The target was the chaperone NapD from Azoarcus sp.

Target sequence (residues cited without a prefix): MLEDIEVHVTGVLVQALPDHVQAVCVAVANFPEAEVCAVSETGKLVVVCECASADETLALLDRIRDLAGVANVALVYQHTETGAEMDEEINDEADPPRVH

Starting antibody Fv (heavy chain H: and light chain L:, each numbered sequentially): VH: QVQLQESGPGLVAPSQSLSITCTVSGFSLTDRTVNWVRQPPGKGLEWLGMILSFGLAFYNSALKSRLSISKDNSKSQVFLKMNSLHTDDTARYYCARKGELAIEYWGQGTTLTVSS VL: DIVLTQSPASLSASVGETVTITCRASGNIYDGLAWYQQKQGKSPQLLVYYADSLADGVPSRFSGSGSGTQYSLKINSLQPDDFGSYYCQHFLGFPKTFGGGTKLEIK

In silico complex, binder last:
């Protein structure tokens, strides 16, 4: 049985409390499904997540929301692709990825 | 037991394209990200980009217009492609995998020379 | 983009000496800094991550410190095997910038 691989690419904006920005960055960077793309001086993190399903995506967002010092998690985009489509190059800078 | 090994063409003419392959073992590409780094002769390390477990790629903004990173999970291979080569692209090219937080596992690197 | 400035660019020292290499970031990097050692002709090797955590197998005479925009790598009691180049890297964000390097040479 070979499944079509679904990849859920989710961009989130995470607001950390000012005195928790460092701890939140490290905690998010330790999630294997996530990568911190940028951190602002006001404590906003741009985070990209890759998950195999909508349920895993929601669970990951809940884990991020539950981190100490996270005030808000806002979904800024979400896209679902097959694994073959994700293997093609997206021509992005080191900034957050764009959906192709 | 984690290993990465780069292979590439060695010598390429200016304005042509580069393709380097990173073959990995001891881990699955679906579980870990892979980074590309280069080092011109006698100079420092330059981060080129990375590819996530499912294929999403990020690039050094200075090189983004010329770079492409992709992979084939079933072959345990990651690919670096670079177009419009200059002599300044002469360097040793590494693929490398993250440990817990920082890049920890490096290939031996492969040398690319861009020369007429 | 974060720029990392290492100093000194080169350094001569004798076996048994203690040296300190610095890395200054153009903005706060939240301890997301790693140090690498590269011996001539070899691939880089991770020494320190998260500013002050030693990687497995790294001797305790190496230590990292710093916070915010200022970071240091200290090497106590230099050994012959310590000569080579040292690089800092920012890894919590993009781009994952390297510093320009510090070449440590035997006097």
């Amino acid at each position: 049985m070979l499944e079509d691989i679904e990849v859920h690419v989710t961009g989130v904006l995470v607001q950390a409390l000012p005195d928790h920005v460092q701890a939140v960055c490290v905690a998010v960077a330790n999630f294997p499904e996530a990568e911190v793309c940028a951190v602002s001086e006001t404590g906003k993190l741009v985070v990209v997540c890759e998950c195999a399903s909508a349920d895993e995506t929601l669970a990951l967002l809940d884990r991020i929301r539950d981190l100490a010092g996270v005030a808000n998690v806002a979904l800024v985009y979400q896209h679902t692709e097959t694994g073959a489509e994700m293997d093609e190059e997206i021509n992005d800078e080191a900034d957050p990825p764009r959906v192709h | 037991q984690v290993q990465l090994q780069e292979s590439g063409p060695g010598l390429v003419a200016p304005s042509q394209s580069l393709s380097i392959t990173c073959t990995v073992s001891g881990f699955s590409l679906t579980d870990r990200t892979v980074n590309w780094v280069r080092q011109p002769p006698g100079k420092g390390l330059e981060w080129l980009g990375m590819i996530l477990s499912f294929g999403l790629a990020f690039y050094n903004s200075a090189l983004k217009s010329r770079l492409s990173i992709s992979k084939d999970n079933s072959k345990s291979q990651v690919f670096l492609k670079m177009n419009s080569l200059h002599t300044d692209d002469t360097a040793r090219y590494y693929c490398a995998r993250k440990g817990e937080l920082a890049i920890e596992y490096w290939g031996q690197g492969t040398t690319l020379t861009v020369s007429s | 983009d974060i720029v990392l400035t290492q100093s000194p660019a080169s350094l001569s020292a004798s076996v048994g000496e203690t040296v300190t290499i610095t890395c200054r970031a153009s903005g706060n990097i939240y301890d997301g800094l790693a140090w690498y050692q590269q011996k001539q002709g070899k691939s880089p090797q991770l020494l320190v991550y998260y500013a002050d955590s030693l990687a497995d197998g790294v001797p305790s005479r190496f230590s990292g410190s710093g916070s915010g925009t200022q970071y240091s790598l200290k090497i106590n009691s230099l050994q012959p095997d310590d000569f080579g180049s040292y690089y800092c890297q920012h890894f919590l964000g993009f781009p994952k910038t390297f510093g320009g390097g510090t070449k440590l040479e035997i006097k």

All structures and effects described here were computed, and none was confirmed by experiment.

The mutant L:Y30W/L:F94L was predicted to bind far better than the starting design and became the baseline. In CDR-L1, L:Trp30 covered Val21, Gln22 and Val39 as the tyrosine had, perhaps more fully with its larger ring. In CDR-L3, L:Leu94 kept the phenylalanine's contacts with Glu35 and Cys37, including the main-chain hydrogen bond to Cys37. The antibody also repositioned, bringing H:Lys98 to the backbone of Ala29 and L:Leu92 against Cys25. Neither mutation could be credited separately.

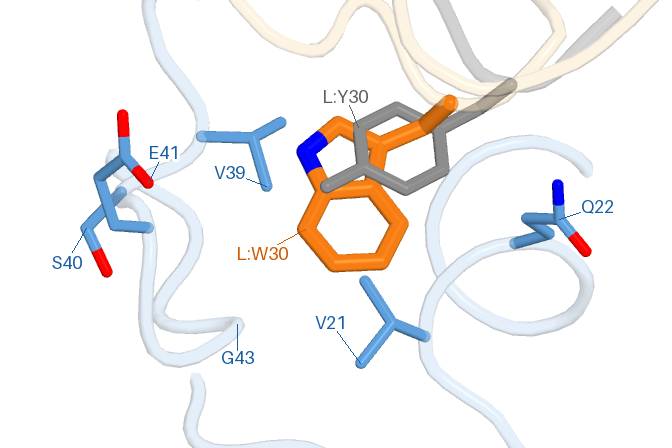
L:Y30W near Val21, Gln22 and Val39, with the old side chain in gray, the new one in orange and target residues in blue. Here and below, any dashes link polar atoms that lie close in one sampled model; the text goes by what most predictions agree on, which may be fewer bonds.

L:W30I/L:L92Y gave a large predicted loss. The baseline side chains had rested on Val21, Gln22 and Val39 (L:Trp30) and on Cys25 (L:Leu92), but the mutant could not be placed reliably. A smaller cover for the valines or a crowding ring at Cys25 may have been responsible.

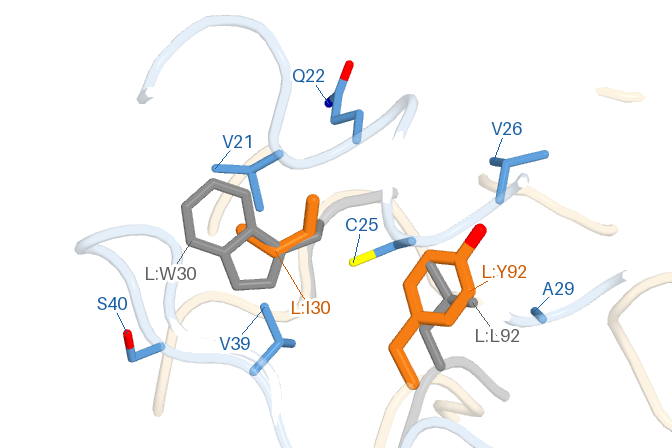
L:W30I/L:L92Y near Val21, Gln22, Cys25 and Val39.

L:G93A was predicted to bind worse. The CDR-L3 glycine had formed a main-chain hydrogen bond with Val36, in a target strand, whereas alanine only grazed Val36, Cys37 and Ala38. Even a methyl group appeared to hinder this close approach. The rearranged complex also lost the bond from L:Asp31 to Gln22, and new salt bridges (H:Lys64 to Asp95, H:Lys98 to Glu35) did not compensate.

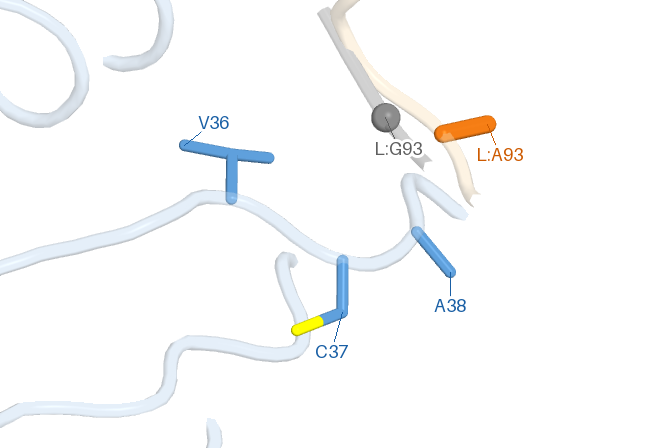
L:G93A near Val36, Cys37 and Ala38.

Predicted binding was essentially unchanged by H:L56F/H:L101M, so the baseline stood. In CDR-H2, H:Phe56 retained the leucine's backbone hydrogen bond to Glu50 and reached Val9 and Val48. In CDR-H3, H:Met101 extended the contact with Val26 to Ala29. The added nonpolar contact brought no net benefit.

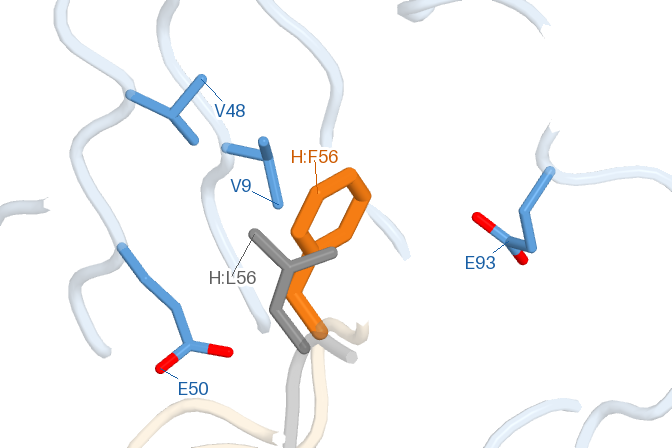
H:L56F near Val9, Val48 and Glu50.

H:K98M was predicted to bind much worse. The CDR-H3 lysine had donated a hydrogen bond to the backbone of Ala29, in a target helix, and the mutant yielded no dependable model of the complex. Methionine is similar in length but uncharged and cannot donate that bond, which suggested that the amino group mattered.

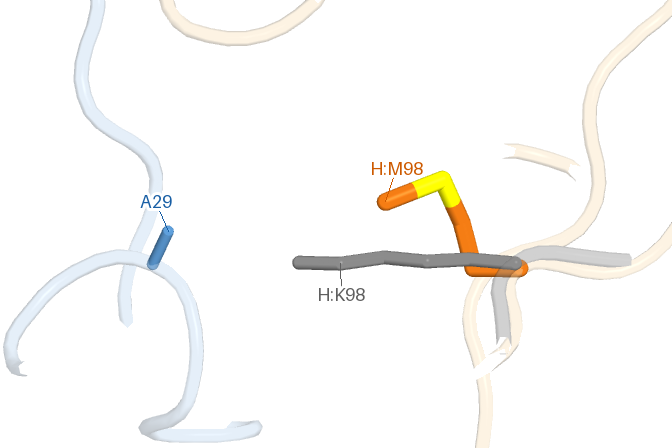
H:K98M near Ala29, with the mutant superimposed on the baseline pose.

For H:S53D/L:L92V, the prediction was a large loss. The baseline had a backbone hydrogen bond from H:Ser53 to Glu50 and a contact between L:Leu92 and Cys25; the mutant's binding mode was too uncertain to interpret. Aspartate may have been repelled by the acidic surface around Glu50, or valine may have been too short for Cys25.

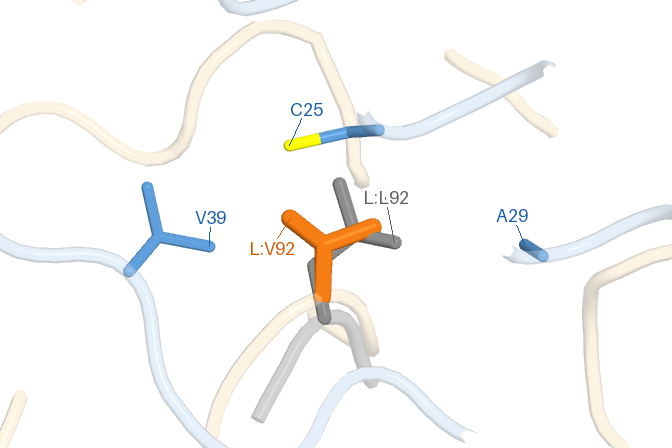
L:L92V near Cys25, Ala29 and Val39.

L:D31G left predicted binding about level and was not kept. The CDR-L1 aspartate had hydrogen-bonded to Gln22, which glycine scarcely reached. L:Tyr50 of CDR-L2 bonded to Gln22 instead, possibly making up the difference.

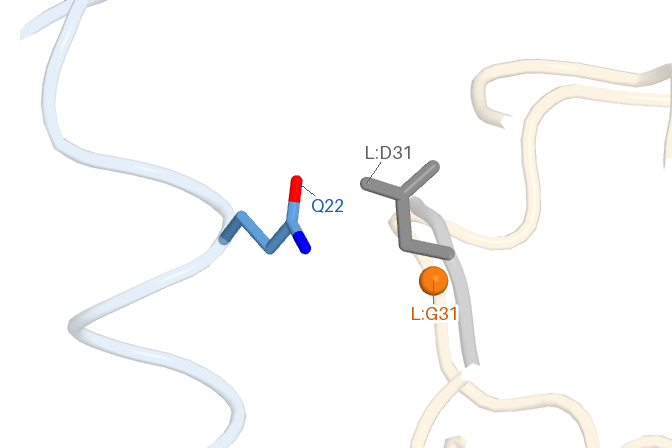
L:D31G near Gln22.

A predicted loss followed H:L56K/L:D31Y. H:Lys56 kept the backbone bond to Glu50 and added a salt bridge to Glu89, in a target loop. L:Tyr31 lay against Gln22 without the aspartate's hydrogen bond, and L:Trp30 lost that residue as the complex adjusted, although L:Trp30 and L:Tyr50 found new bonds to the target backbone. Since removing the aspartate had been tolerated, the bulk of tyrosine or the charge of lysine was the likelier cause.

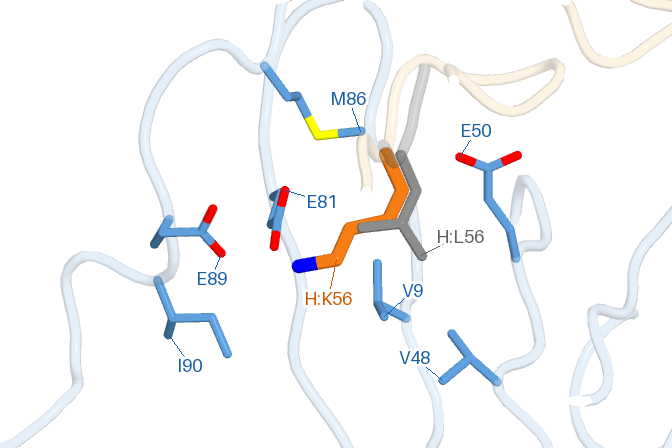
H:L56K near Val9, Val48, Glu50 and Glu89.

H:S53Y made no appreciable difference to predicted binding and was set aside. Tyrosine preserved the serine's backbone bond to Glu50 and added contacts with the loop residues Pro32 and Glu33. The position evidently had room for a large side chain, although this one brought no advantage.

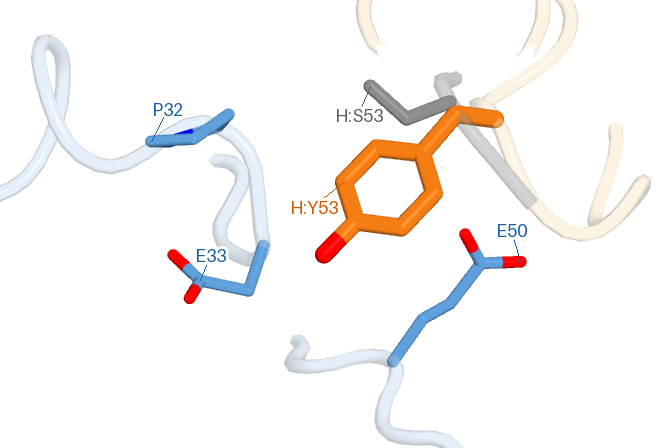
H:S53Y near Pro32, Glu33 and Glu50.

With L:L94W, the antibody was predicted to bind far worse. Leucine had contacted Glu35 and Cys37 and bonded to the Cys37 main chain; tryptophan gave these up and lay against Ala38 and Pro96. CDR-H2 suffered too, as H:Ser53 lost Glu50 and H:Phe54 lost Cys51 and Ala52. Phenylalanine and leucine had both allowed the Cys37 bond, so the indole probably exceeded the available space.

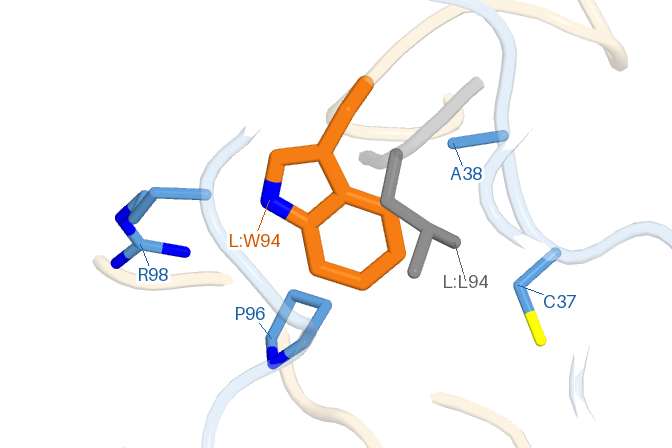
L:L94W near Cys37, Ala38 and Pro96, with the baseline antibody superimposed on the mutant pose.

H:L56Y/H:L101P was predicted to bind about as well as the baseline, which was retained. H:Tyr56 kept the backbone bond to Glu50 and lay across Val9, Val48 and Glu50, while H:Pro101 touched Ala29 in place of Val26. H:Phe58 and H:Lys98 gained interactions with Glu35, but the bonds from L:Asp31 to Gln22 and L:Gly93 to Val36 disappeared. These changes may have cancelled out.

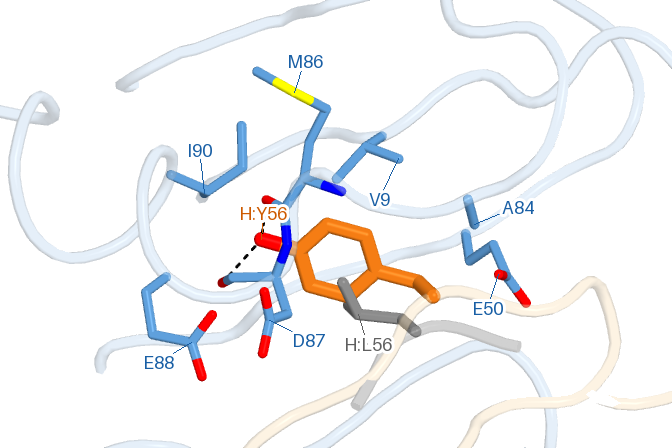
H:L56Y near Val9 and Glu50.

H:L52K produced a predicted gain and became the new baseline. The CDR-H2 leucine had rested against Glu50. Lysine instead lay along Glu35, formed a salt bridge with it and hydrogen-bonded to the backbone of Ala34, while H:Phe58 moved from Cys37 to Glu35. A long, positively charged donor probably suited this acidic stretch of strand better than a hydrocarbon did.

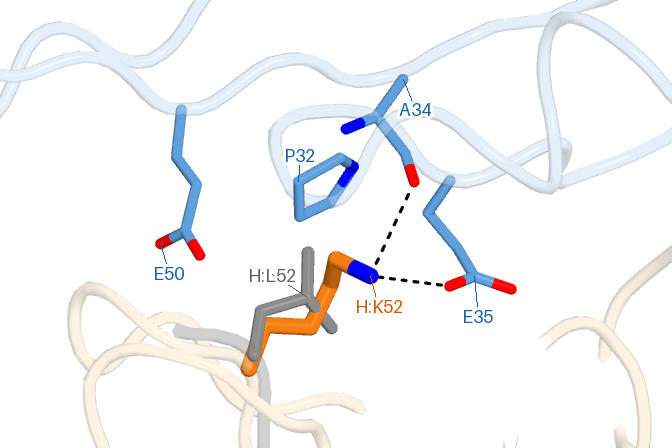
H:L52K near Ala34, Glu35 and Glu50.

Against this baseline, H:F54H was neutral in the prediction and was not adopted. Histidine maintained the phenylalanine's backbone bond to Glu50 and its contacts with Glu50, Cys51 and Ala52, and also touched Val7. Either flat ring seemed able to serve at this CDR-H2 position.

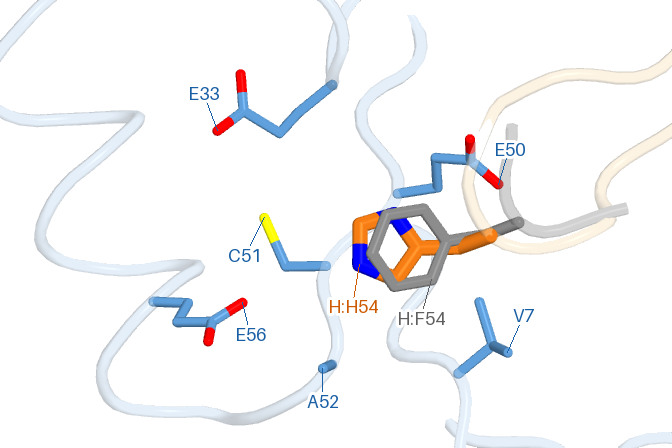
H:F54H near Val7, Glu50, Cys51 and Ala52.

L:L92H resulted in a large predicted loss. Histidine still met Cys25, but the antibody settled differently, breaking the bonds from H:Ser53 to Glu50 and H:Lys98 to Ala29 and drawing L:Trp30 off Gln22. Other new contacts with Gln22 and Asn30 did not offset this. Together with the double mutants carrying tyrosine or valine here, the result suggested that the helix face favored leucine's shape and nonpolar character.

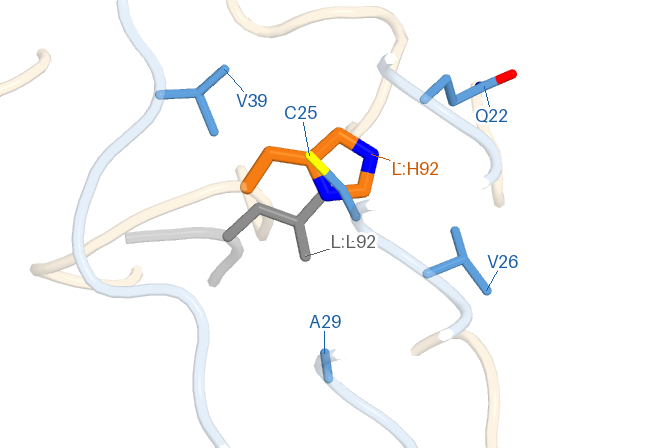
L:L92H near Gln22, Cys25, Val26 and Ala29.

H:S53L was predicted to bind better and was carried forward. Leucine kept the backbone bond to Glu50 and added a nonpolar contact with Pro32. H:Lys52 lay less closely along Glu35 but retained the salt bridge and gained a bond to the Pro32 backbone, and H:Leu101 reached Asn30. Tyrosine had also touched Pro32 without benefit, though before H:Lys52 was present, so the gain may have depended on leucine's shape or on the neighboring lysine.

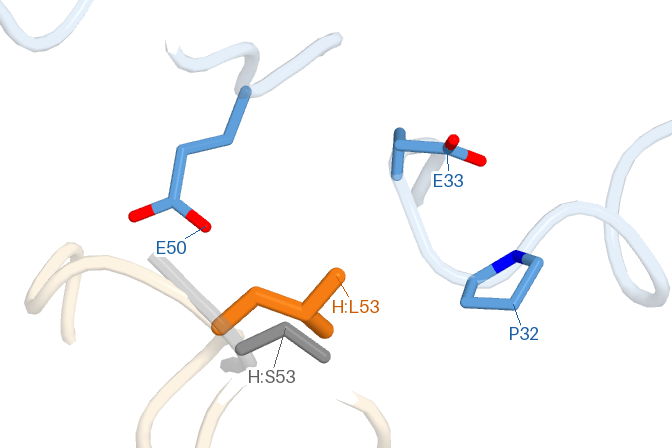
H:S53L near Pro32, Glu33 and Glu50.

This mutant, combining H:L52K/H:S53L/L:Y30W/L:F94L, was the best design overall. It was predicted to bind far better than the starting antibody, and its interface was modelled with confidence.

Final sequence: VH: QVQLQESGPGLVAPSQSLSITCTVSGFSLTDRTVNWVRQPPGKGLEWLGMIKLFGLAFYNSALKSRLSISKDNSKSQVFLKMNSLHTDDTARYYCARKGELAIEYWGQGTTLTVSS VL: DIVLTQSPASLSASVGETVTITCRASGNIWDGLAWYQQKQGKSPQLLVYYADSLADGVPSRFSGSGSGTQYSLKINSLQPDDFGSYYCQHFLGLPKTFGGGTKLEIK

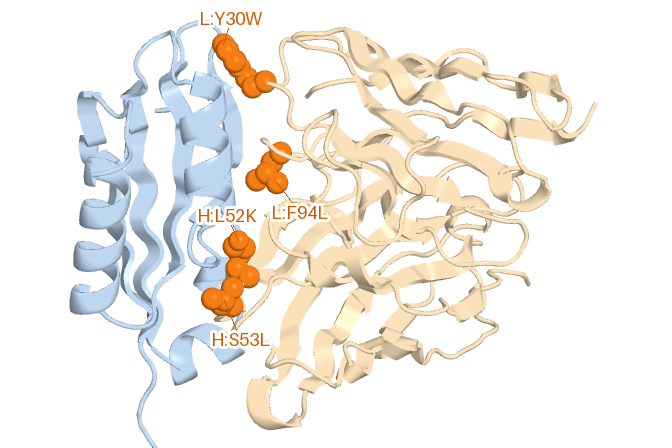
The final complex, with NapD in pale blue, the antibody in pale orange and side chains that differ from the start as orange spheres.

Overall, the predictions favored a binder that met the target strand at Val36 and Cys37 backbone to backbone, using glycine at L:93 and a side chain of moderate size, such as leucine, at L:94. The neighboring helix was best served by leucine at L:92 against Cys25, lysine at H:98 for the Ala29 backbone and a broad aromatic at L:30 over Val21, Gln22 and Val39, although L:30 was never varied alone. Acidic Glu35 suited lysines at H:52 and L:96, while the backbone of H:53 to H:56 held Glu50, with leucine at H:53 against Pro32 and a ring at H:54. L:31 tolerated glycine, and H:56 and H:101 accepted paired aromatic and nonpolar replacements without gain. The predictions argued against alanine at L:93, tryptophan at L:94, replacing L:Leu92 and removing the amino group at H:98, and showed that added contacts alone did not ensure better modelled binding.